A binder for this site on a bacterial DUF4242 domain-containing protein has to satisfy several kinds of chemistry at once. A helix mixes charged and hydrophobic side chains, while the neighboring loops present glutamates and backbone groups that need hydrogen-bond partners when water is displaced.

Target sequence: MPKFLTFHCEPEKTWEKLEEAYKQLAKETTAVWIRTYYQREKGRRICEWDAPSEESIIVIFKRMCITWEEILSVEEILPMRWR

Starting antibody Fv: VH: EVQLVQSGPELKKPGASVKVSCKASGYTFTEYLINWVRQAPGQGLEWMGWINGNSGMTTYADDFKGRFVFSLDTSVSTAYLQISSLKAEDTAVYYCERYPPDDNWGQGTLVTVSS VL: DIQVTQSPSSLSASVGDRVTITCITSTDVKSFLNWYQQKPGKVPKLLISGASTLQPGVPSRFSGSGSGTDFTLTISSLQPEDVATYYCLQYYSMTDTFGQGTKVEIK

Here is the predicted structure of the unmutated complex.
């Protein structure tokens, strides 16, 4: 399944609102949220997804009222491949 | 207080263009989507599309792909709807709405297209 | 785009009557359906979000139910101030779709 990174800057969004969103994200089955790296002080997040398409992620963000700066289709390169 | 204030009414001839503005205040503009909704006189609501207040990404309903273009100026927290090659059937009130749907609509902009 | 069929297109009822309005979607939209009220010359007002969540300040005589493809807005006891056109909106897909509206009048 293709891998995506999504980039967000939402400085006014509280942890309580994000936690509500994460509870719903965890239930999604078409696009699978893997993890989020959160820089709390600036409200910046990088989310990792396994999903069939960029659109399948965008529709989730729309329903949940999440804006995004950018979505990148990526390949994962792990050092374990050479260890 | 969240407000969306739209530009004033427009009277245009067929073939002209119009640009409707929707100025937002009272919230962080880049954390929300903006919907555009049309209502022709005596008719129902038509959803036109949305624009992402952060990335500027747009999505249009099928009937609004072509002559209708959404844009942003985030420096003044303003969304725009541009309609080109105006036709008589474009006569309508055009609304902006903040998404998520939490009851924040602009007051509407009447665009009248007549010869 | 997902099709949304709203019924009836208009109705006339007496004060105190129970009024029901239905929306049927062409595909499963889960609970991603809103109800709006629009009075003549006014902007639309959100009544119900997520199929069943009553918005702050909306009278408790309004309720929403349903999921999937079949949705209902109910006014348990119609009041004179409820004269308006009501719309549902699905927001499940990339594009939203309004129902065509239901005009409610007092007879």
């Amino acid at each position: 399944m293709p891998k995506f990174l999504t980039f967000h800057c939402e400085p006014e969004k509280t942890w309580e609102k994000l936690e509500e969103a994460y509870k719903q994200l965890a239930k999604e089955t078409t696009a699978v949220w893997i993890r989020t790296y959160y820089q709390r002080e600036k409200g910046r997040r990088i989310c990792e997804w396994d999903a069939p398409s960029e659109e399948s992620i965008i529709v989730i963000f729309k329903r949940m009222c999440i804006t995004w700066e950018e979505i990148l289709s990526v390949e994962e390169i792990l050092p374990m491949r050479w260890r | 207080e969240v407000q969306l204030v739209q530009s004033g009414p427009e009277l245009k001839k067929p073939g002209a263009s119009v640009k409707v503005s929707c100025k937002a205040s009272g919230y962080t503009f880049t954390e929300y989507l903006i919907n555009w909704v049309r209502q022709a006189p005596g008719q129902g609501l038509e959803w036109m599309g949305w624009i992402n207040g952060n990335s500027g990404m747009t999505t249009y309903a099928d009937d609004f792909k072509g002559r209708f273009v959404f844009s942003l100026d985030t420096s003044v927290s303003t969304a725009y709807l541009q309609i080109s090659s105006l036709k008589a059937e474009d006569t309508a009130v055009y609304y902006c709405e903040r998404y998520p749907p939490d009851d924040n609509w602009g007051q509407g902009t009447l665009v009248t297209v007549s010869s | 785009d997902i099709q949304v069929t709203q019924s009836p297109s208009s109705l006339s009822a007496s004060v105190g009557d129970r009024v029901t309005i239905t929306c049927i979607t062409s595909t499963d939209v889960k609970s991603f359906l809103n109800w709006y009220q629009q009075k003549p010359g006014k902007v639309p007002k959100l009544l119900i979000s997520g199929a069943s969540t009553l918005q702050p300040g909306v009278p408790s005589r309004f309720s929403g139910s349903g999921s999937g493809t079949d949705f209902t807005l109910t006014i348990s006891s119609l009041q004179p101030e409820d004269v308006a056109t009501y719309y549902c909106l699905q927001y499940y897909s990339m594009t939203d779709t309004f129902g065509q509206g239901t005009k409610v009048e007092i007879k």

HC and LC mark the antibody's heavy and light chains, each numbered sequentially, and residues without either label belong to the target. All structures and outcomes here come from computation, not from experiment.

## Step 1: LC 32 and 93

With methionine in place of LC Phe32 and valine in place of LC Ser93, predicted affinity decreases sharply. Originally, the ring lies against Arg63 and the serine's backbone hydrogen-bonds to Lys62. The variant has no reliable modelled structure, so disruption of this grip on the helix is only an inference. The starting Fv remains the working design.

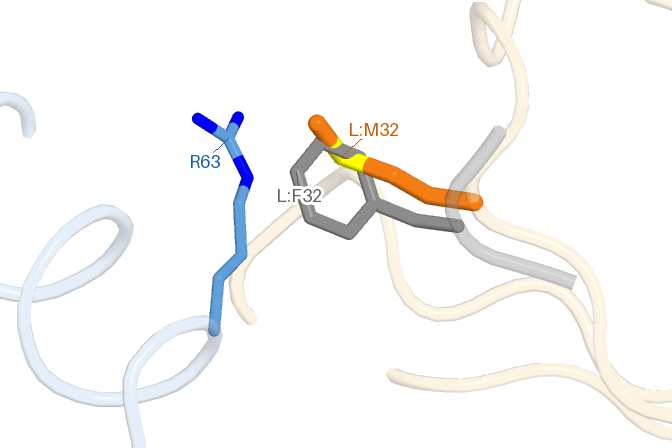
Methionine (orange) in place of LC Phe32 (gray), overlaid on the earlier complex beside target Arg63 (blue). Each close-up shows one of several predicted models, with close polar atoms joined by dashes; the text follows the consensus of the predictions, so the two can differ.

## Step 2: HC 55 and 99, LC 96

Proline in place of HC Ser55, arginine in place of HC Tyr99 and glycine in place of LC Asp96 are predicted to destabilize the complex greatly. The serine touches Glu69, the tyrosine meets Lys62 and Cys65, and the aspartate forms a salt bridge with Lys62. The new contacts are uncertain, but removing that lysine's partner while adding positive charge nearby is plausibly costly.

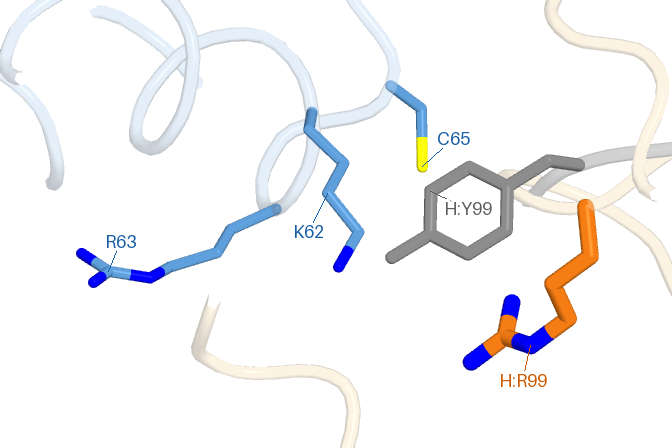
Arginine in place of HC Tyr99, superimposed on the earlier complex near Lys62, Arg63 and Cys65.

## Step 3: HC 50 and 100

A variant with tyrosine in place of HC Trp50 and leucine in place of HC Pro100 ranks far lower. In the working design, the indole spans Ile58, Lys62 and Trp68, and the proline rests on Cys65. A smaller ring or a looser loop could be responsible, though no dependable model shows which.

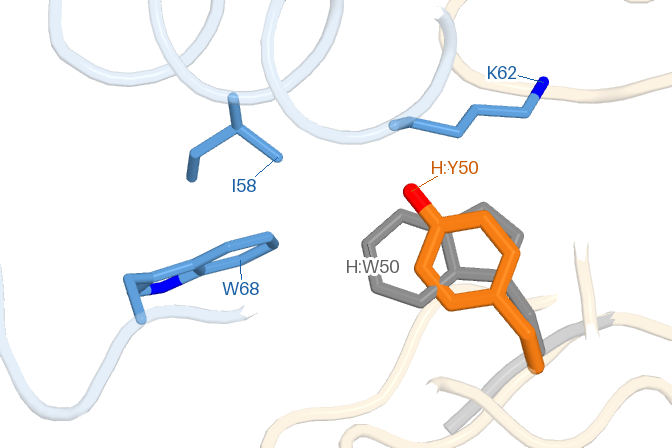
Tyrosine in place of HC Trp50, overlaid on the earlier complex with Ile58, Lys62 and Trp68.

## Step 4: HC 55 and LC 92

Methionine in place of HC Ser55 and arginine in place of LC Tyr92 give what is expected to be a much weaker binder. The original side chains contact Glu69 and Arg63, respectively. The variant cannot be placed reliably, but an arginine facing Arg63 may exchange aromatic packing for repulsion.

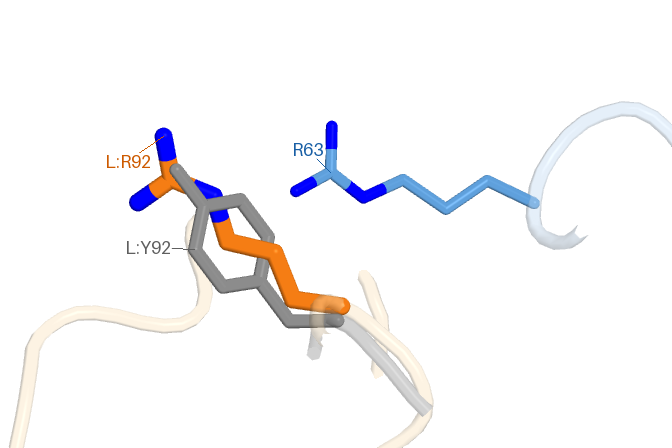
Arginine in place of LC Tyr92, superimposed on the earlier complex beside Arg63.

## Step 5: HC 52 and 54, LC 32

With aspartate in place of both HC Asn52 and HC Asn54, and serine in place of LC Phe32, the Fv scores far below the working design. The first asparagine bonds to the Trp68 backbone, and the second touches Trp68 and Glu69. Although the new geometry is unresolved, the carboxylates may repel Glu69, and serine offers Arg63 little surface.

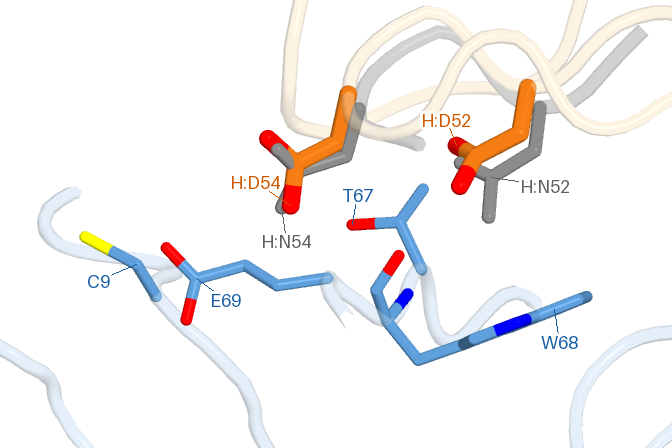
Aspartates in place of HC Asn52 and HC Asn54, overlaid on the earlier complex near Cys9, Thr67, Trp68 and Glu69.

## Step 6: HC 33 and 50

Isoleucine in place of HC Leu33 accompanies tyrosine in place of HC Trp50, and predicted affinity decreases steeply. Both original residues press against Lys62, and no trustworthy arrangement emerges without them. Together with step 3, this suggests that the broad indole matters, although neither step isolates it.

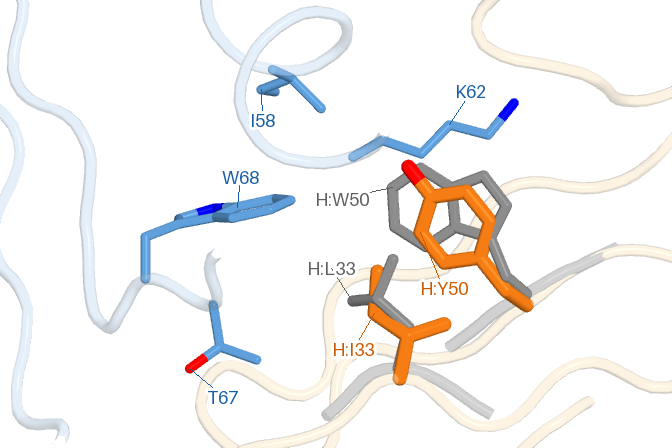
Isoleucine in place of HC Leu33 and tyrosine in place of HC Trp50, overlaid on the earlier complex with Ile58, Lys62, Thr67 and Trp68.

## Step 7: HC 33 and LC 93

Tyrosine in place of HC Leu33 and glycine in place of LC Ser93 are predicted to stabilize the complex. Leucine reaches only Lys62, whereas tyrosine also covers Cys65, Ile66 and Thr67 and hydrogen-bonds to the Ile66 backbone. A ring with a polar tip seems well suited to this loop. Glycine preserves the bond to Lys62, which requires only backbone.

Elsewhere, HC Glu31 and HC Ser55 gain bonds to the backbones of Lys13 and Trp68, respectively, while HC Trp50 loses touch with Trp68. Both mutations enter the working design.

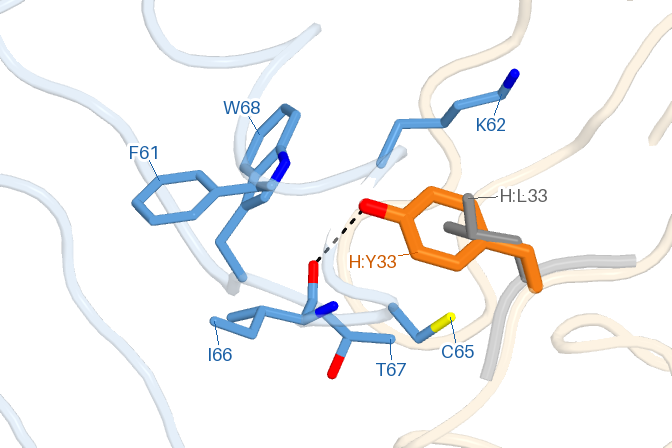
Tyrosine in place of HC Leu33, with Lys62, Cys65, Ile66 and Thr67.

## Step 8: HC 57 and 99

With lysine in place of HC Met57 and phenylalanine in place of HC Tyr99, predicted affinity increases. Lysine keeps methionine's contact with Trp68 but gives up Ile58. Phenylalanine still lies against Lys62 and Cys65, without tyrosine's bond to the Lys62 backbone. These losses do not explain the gain. Both mutations are carried forward.

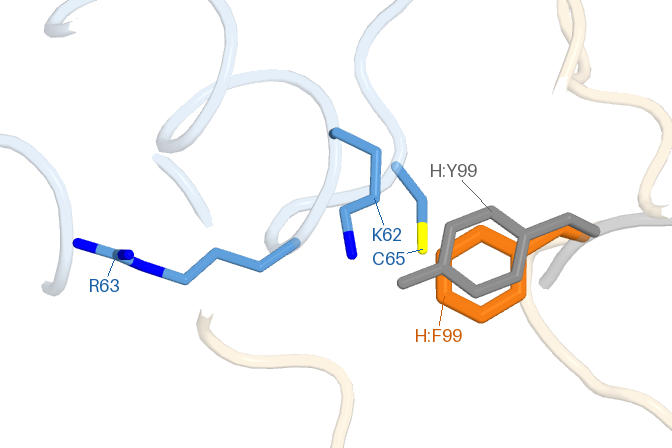
Phenylalanine in place of HC Tyr99, beside Lys62, Arg63 and Cys65.

## Step 9: HC 55 and LC 95

Asparagine in place of HC Ser55 and phenylalanine in place of LC Thr95 leave predicted affinity essentially unchanged. Like serine, asparagine contacts Trp68 and Glu69, and it adds a bond to the Glu69 backbone. Neither residue at LC 95 engages the target steadily. The pair is set aside.

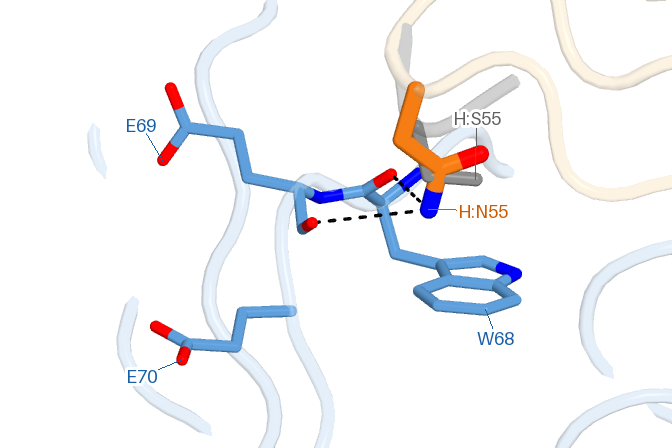
Asparagine in place of HC Ser55, near Trp68, Glu69 and Glu70.

## Step 10: LC 93 and 94

The variant with serine in place of LC Gly93 and lysine in place of LC Met94 ranks far lower. Lysine gains a salt bridge with Glu55 but loses methionine's contact with Ile58. Serine only grazes Val59, and the backbone bond to Lys62 disappears. The new charge pair apparently cannot make up for a poorer fit along the helix.

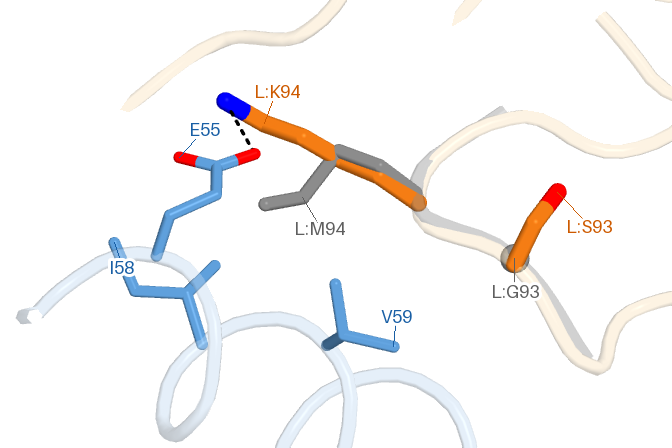
Serine in place of LC Gly93 and lysine in place of LC Met94, with Glu55, Ile58 and Val59.

## Step 11: HC 33 and LC 93

Glutamate in place of HC Tyr33 and leucine in place of LC Gly93 are predicted to destabilize the complex severely. No credible bound structure results. Glutamate probably forfeits the ring's packing on Lys62 and the adjoining loop, while leucine may crowd the LC backbone's approach to Lys62.

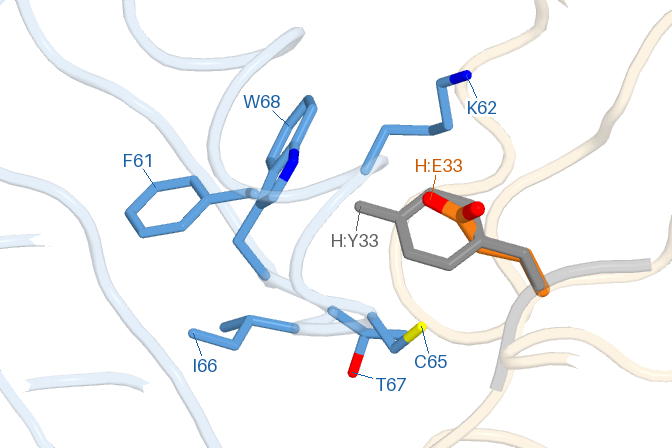
Glutamate in place of HC Tyr33, overlaid on the earlier complex near Lys62, Cys65, Ile66 and Thr67.

## Step 12: LC 92 and 93

With leucine in place of LC Tyr92 and phenylalanine in place of LC Gly93, the Fv is expected to be a far weaker binder. These positions normally bond through their backbones to Arg63 and Lys62. The variant's contacts are unknown, but losing the ring against Arg63 or adding bulk next door could displace this segment.

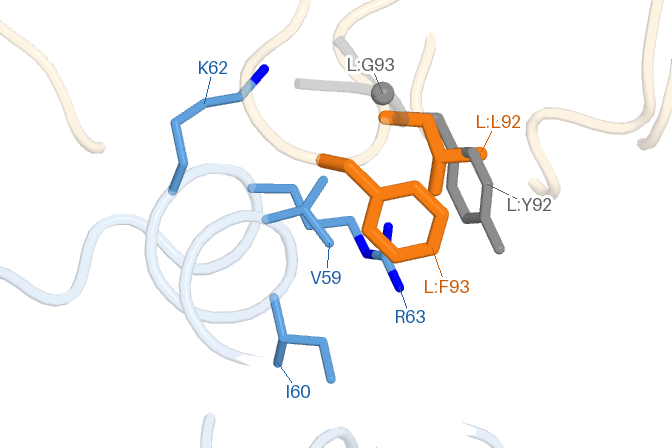
Leucine in place of LC Tyr92 and phenylalanine in place of LC Gly93, superimposed on the earlier complex with Val59, Lys62 and Arg63.

## Step 13: HC 30 and 33

Serine in place of HC Thr30, combined with leucine in place of HC Tyr33, scores far below the working design. Serine retains the backbone bond to Thr67, but leucine abandons Cys65, Ile66 and Thr67, touching only Lys62. LC Met94 also loses Val59. Removal of the tyrosine is the likelier cause, though it is not tested alone.

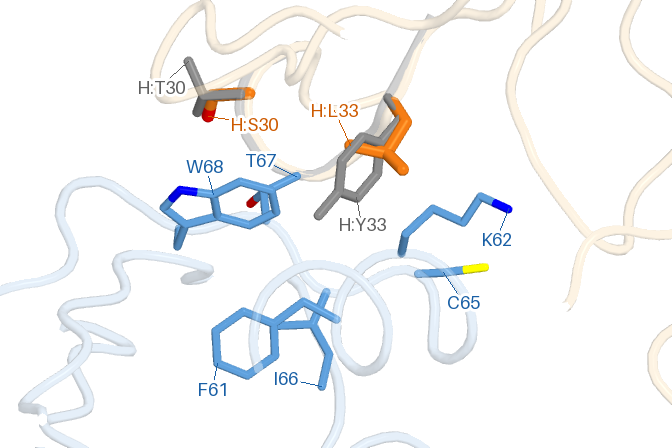
Serine in place of HC Thr30 and leucine in place of HC Tyr33, with Lys62, Cys65, Ile66 and Thr67.

## Step 14: HC 32 and 55, LC 95

With aspartate in place of HC Tyr32, asparagine in place of HC Ser55 and phenylalanine in place of LC Thr95, predicted affinity increases. The last two make the same contacts as in step 9, where they are neutral together, so aspartate appears decisive in this combination.

Yet aspartate only brushes Cys65 and Thr67, much as tyrosine brushes Thr67, and its effect may be indirect. HC Asp102 gains a salt bridge with Lys17, and HC Asn54 bonds to the Cys9 backbone while leaving Glu69. These gains seem to outweigh HC Arg98 approaching the like-charged Lys17 and HC Pro100 leaving Cys65. All three mutations are kept.

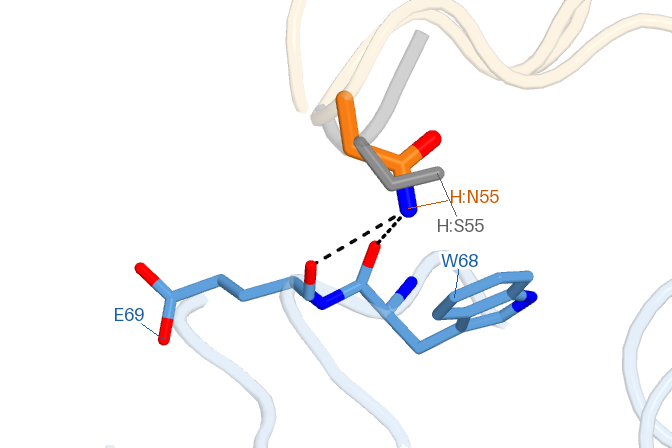
Asparagine in place of HC Ser55, beside Trp68 and Glu69.

## Step 15: HC 57 and LC 32

Glutamate in place of HC Lys57 and glutamine in place of LC Phe32 yield a variant that ranks much lower. The lysine rests on Trp68, and the ring now meets Arg63 and Met64. Without a reliable structure, lost packing and added negative charge near the acidic strand remain only possible causes.

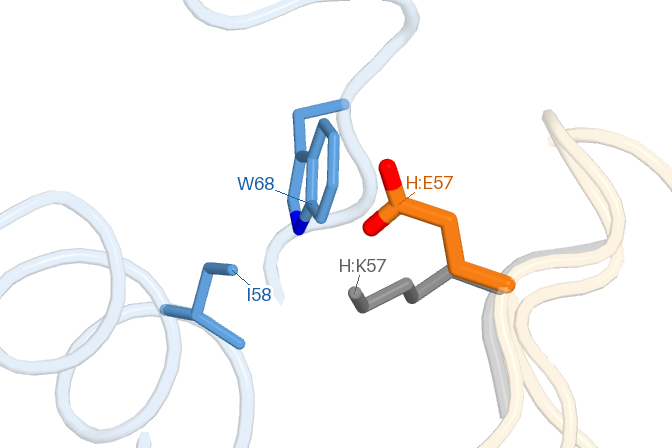
Glutamate in place of HC Lys57, overlaid on the earlier complex with Ile58 and Trp68.

## Step 16: HC 33 and 54, LC 93

With leucine in place of HC Tyr33, aspartate in place of HC Asn54 and serine in place of LC Gly93, predicted affinity decreases. Leucine again reaches only Lys62, while aspartate loses the Cys9 bond and brings its charge close to Glu69. Serine keeps the backbone bond to Lys62 here, so the HC mutations are the more probable causes.

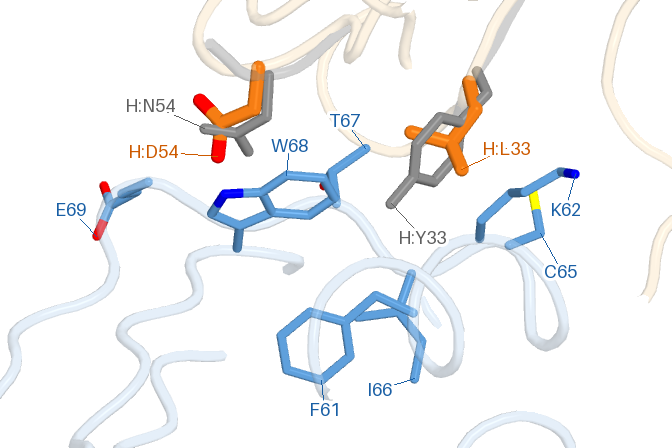
Leucine in place of HC Tyr33 and aspartate in place of HC Asn54, with Lys62 and Cys65 through Glu69.

## What the predictions favor

The best design is that of step 14, which includes the mutations of steps 7 and 8 and ranks far higher than the starting Fv.

Final sequence: VH: EVQLVQSGPELKKPGASVKVSCKASGYTFTEDYINWVRQAPGQGLEWMGWINGNNGKTTYADDFKGRFVFSLDTSVSTAYLQISSLKAEDTAVYYCERFPPDDNWGQGTLVTVSS VL: DIQVTQSPSSLSASVGDRVTITCITSTDVKSFLNWYQQKPGKVPKLLISGASTLQPGVPSRFSGSGSGTDFTLTISSLQPEDVATYYCLQYYGMFDTFGQGTKVEIK

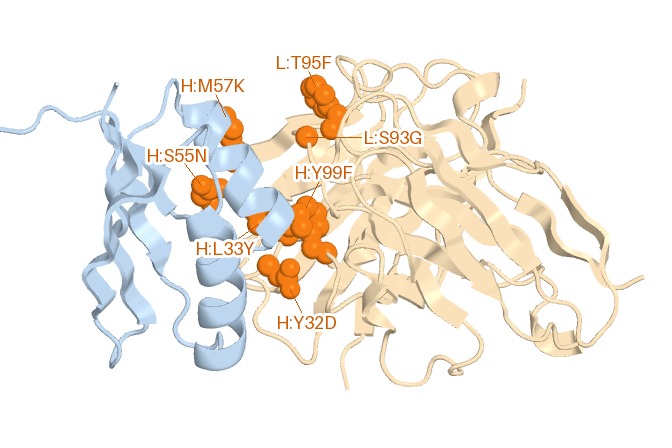
The final complex, with the target pale blue, the binder pale orange and side chains that differ from the start as orange spheres.

Along the target helix, the predictions favor surrounding Lys62 with aromatic rings at HC 33, 50 and 99 and pairing its charge with LC Asp96. They also favor rings at LC 32 and 92 against Arg63, a hydrophobic methionine at LC 94 against Ile58 and Val59, and a small residue, preferably glycine, at LC 93.

On the loops and strands, the preferred side chains bond to the target's backbone: HC Tyr33, HC Glu31 and the asparagines at HC 52, 54 and 55. HC Asp32 seems to help indirectly.

The models argue against shrinking the rings, adding bulk at LC 93, and placing new positive charge beside Lys62 or Arg63 or negative charge beside Glu69. Because the mutations come in groups, each individual preference remains an inference.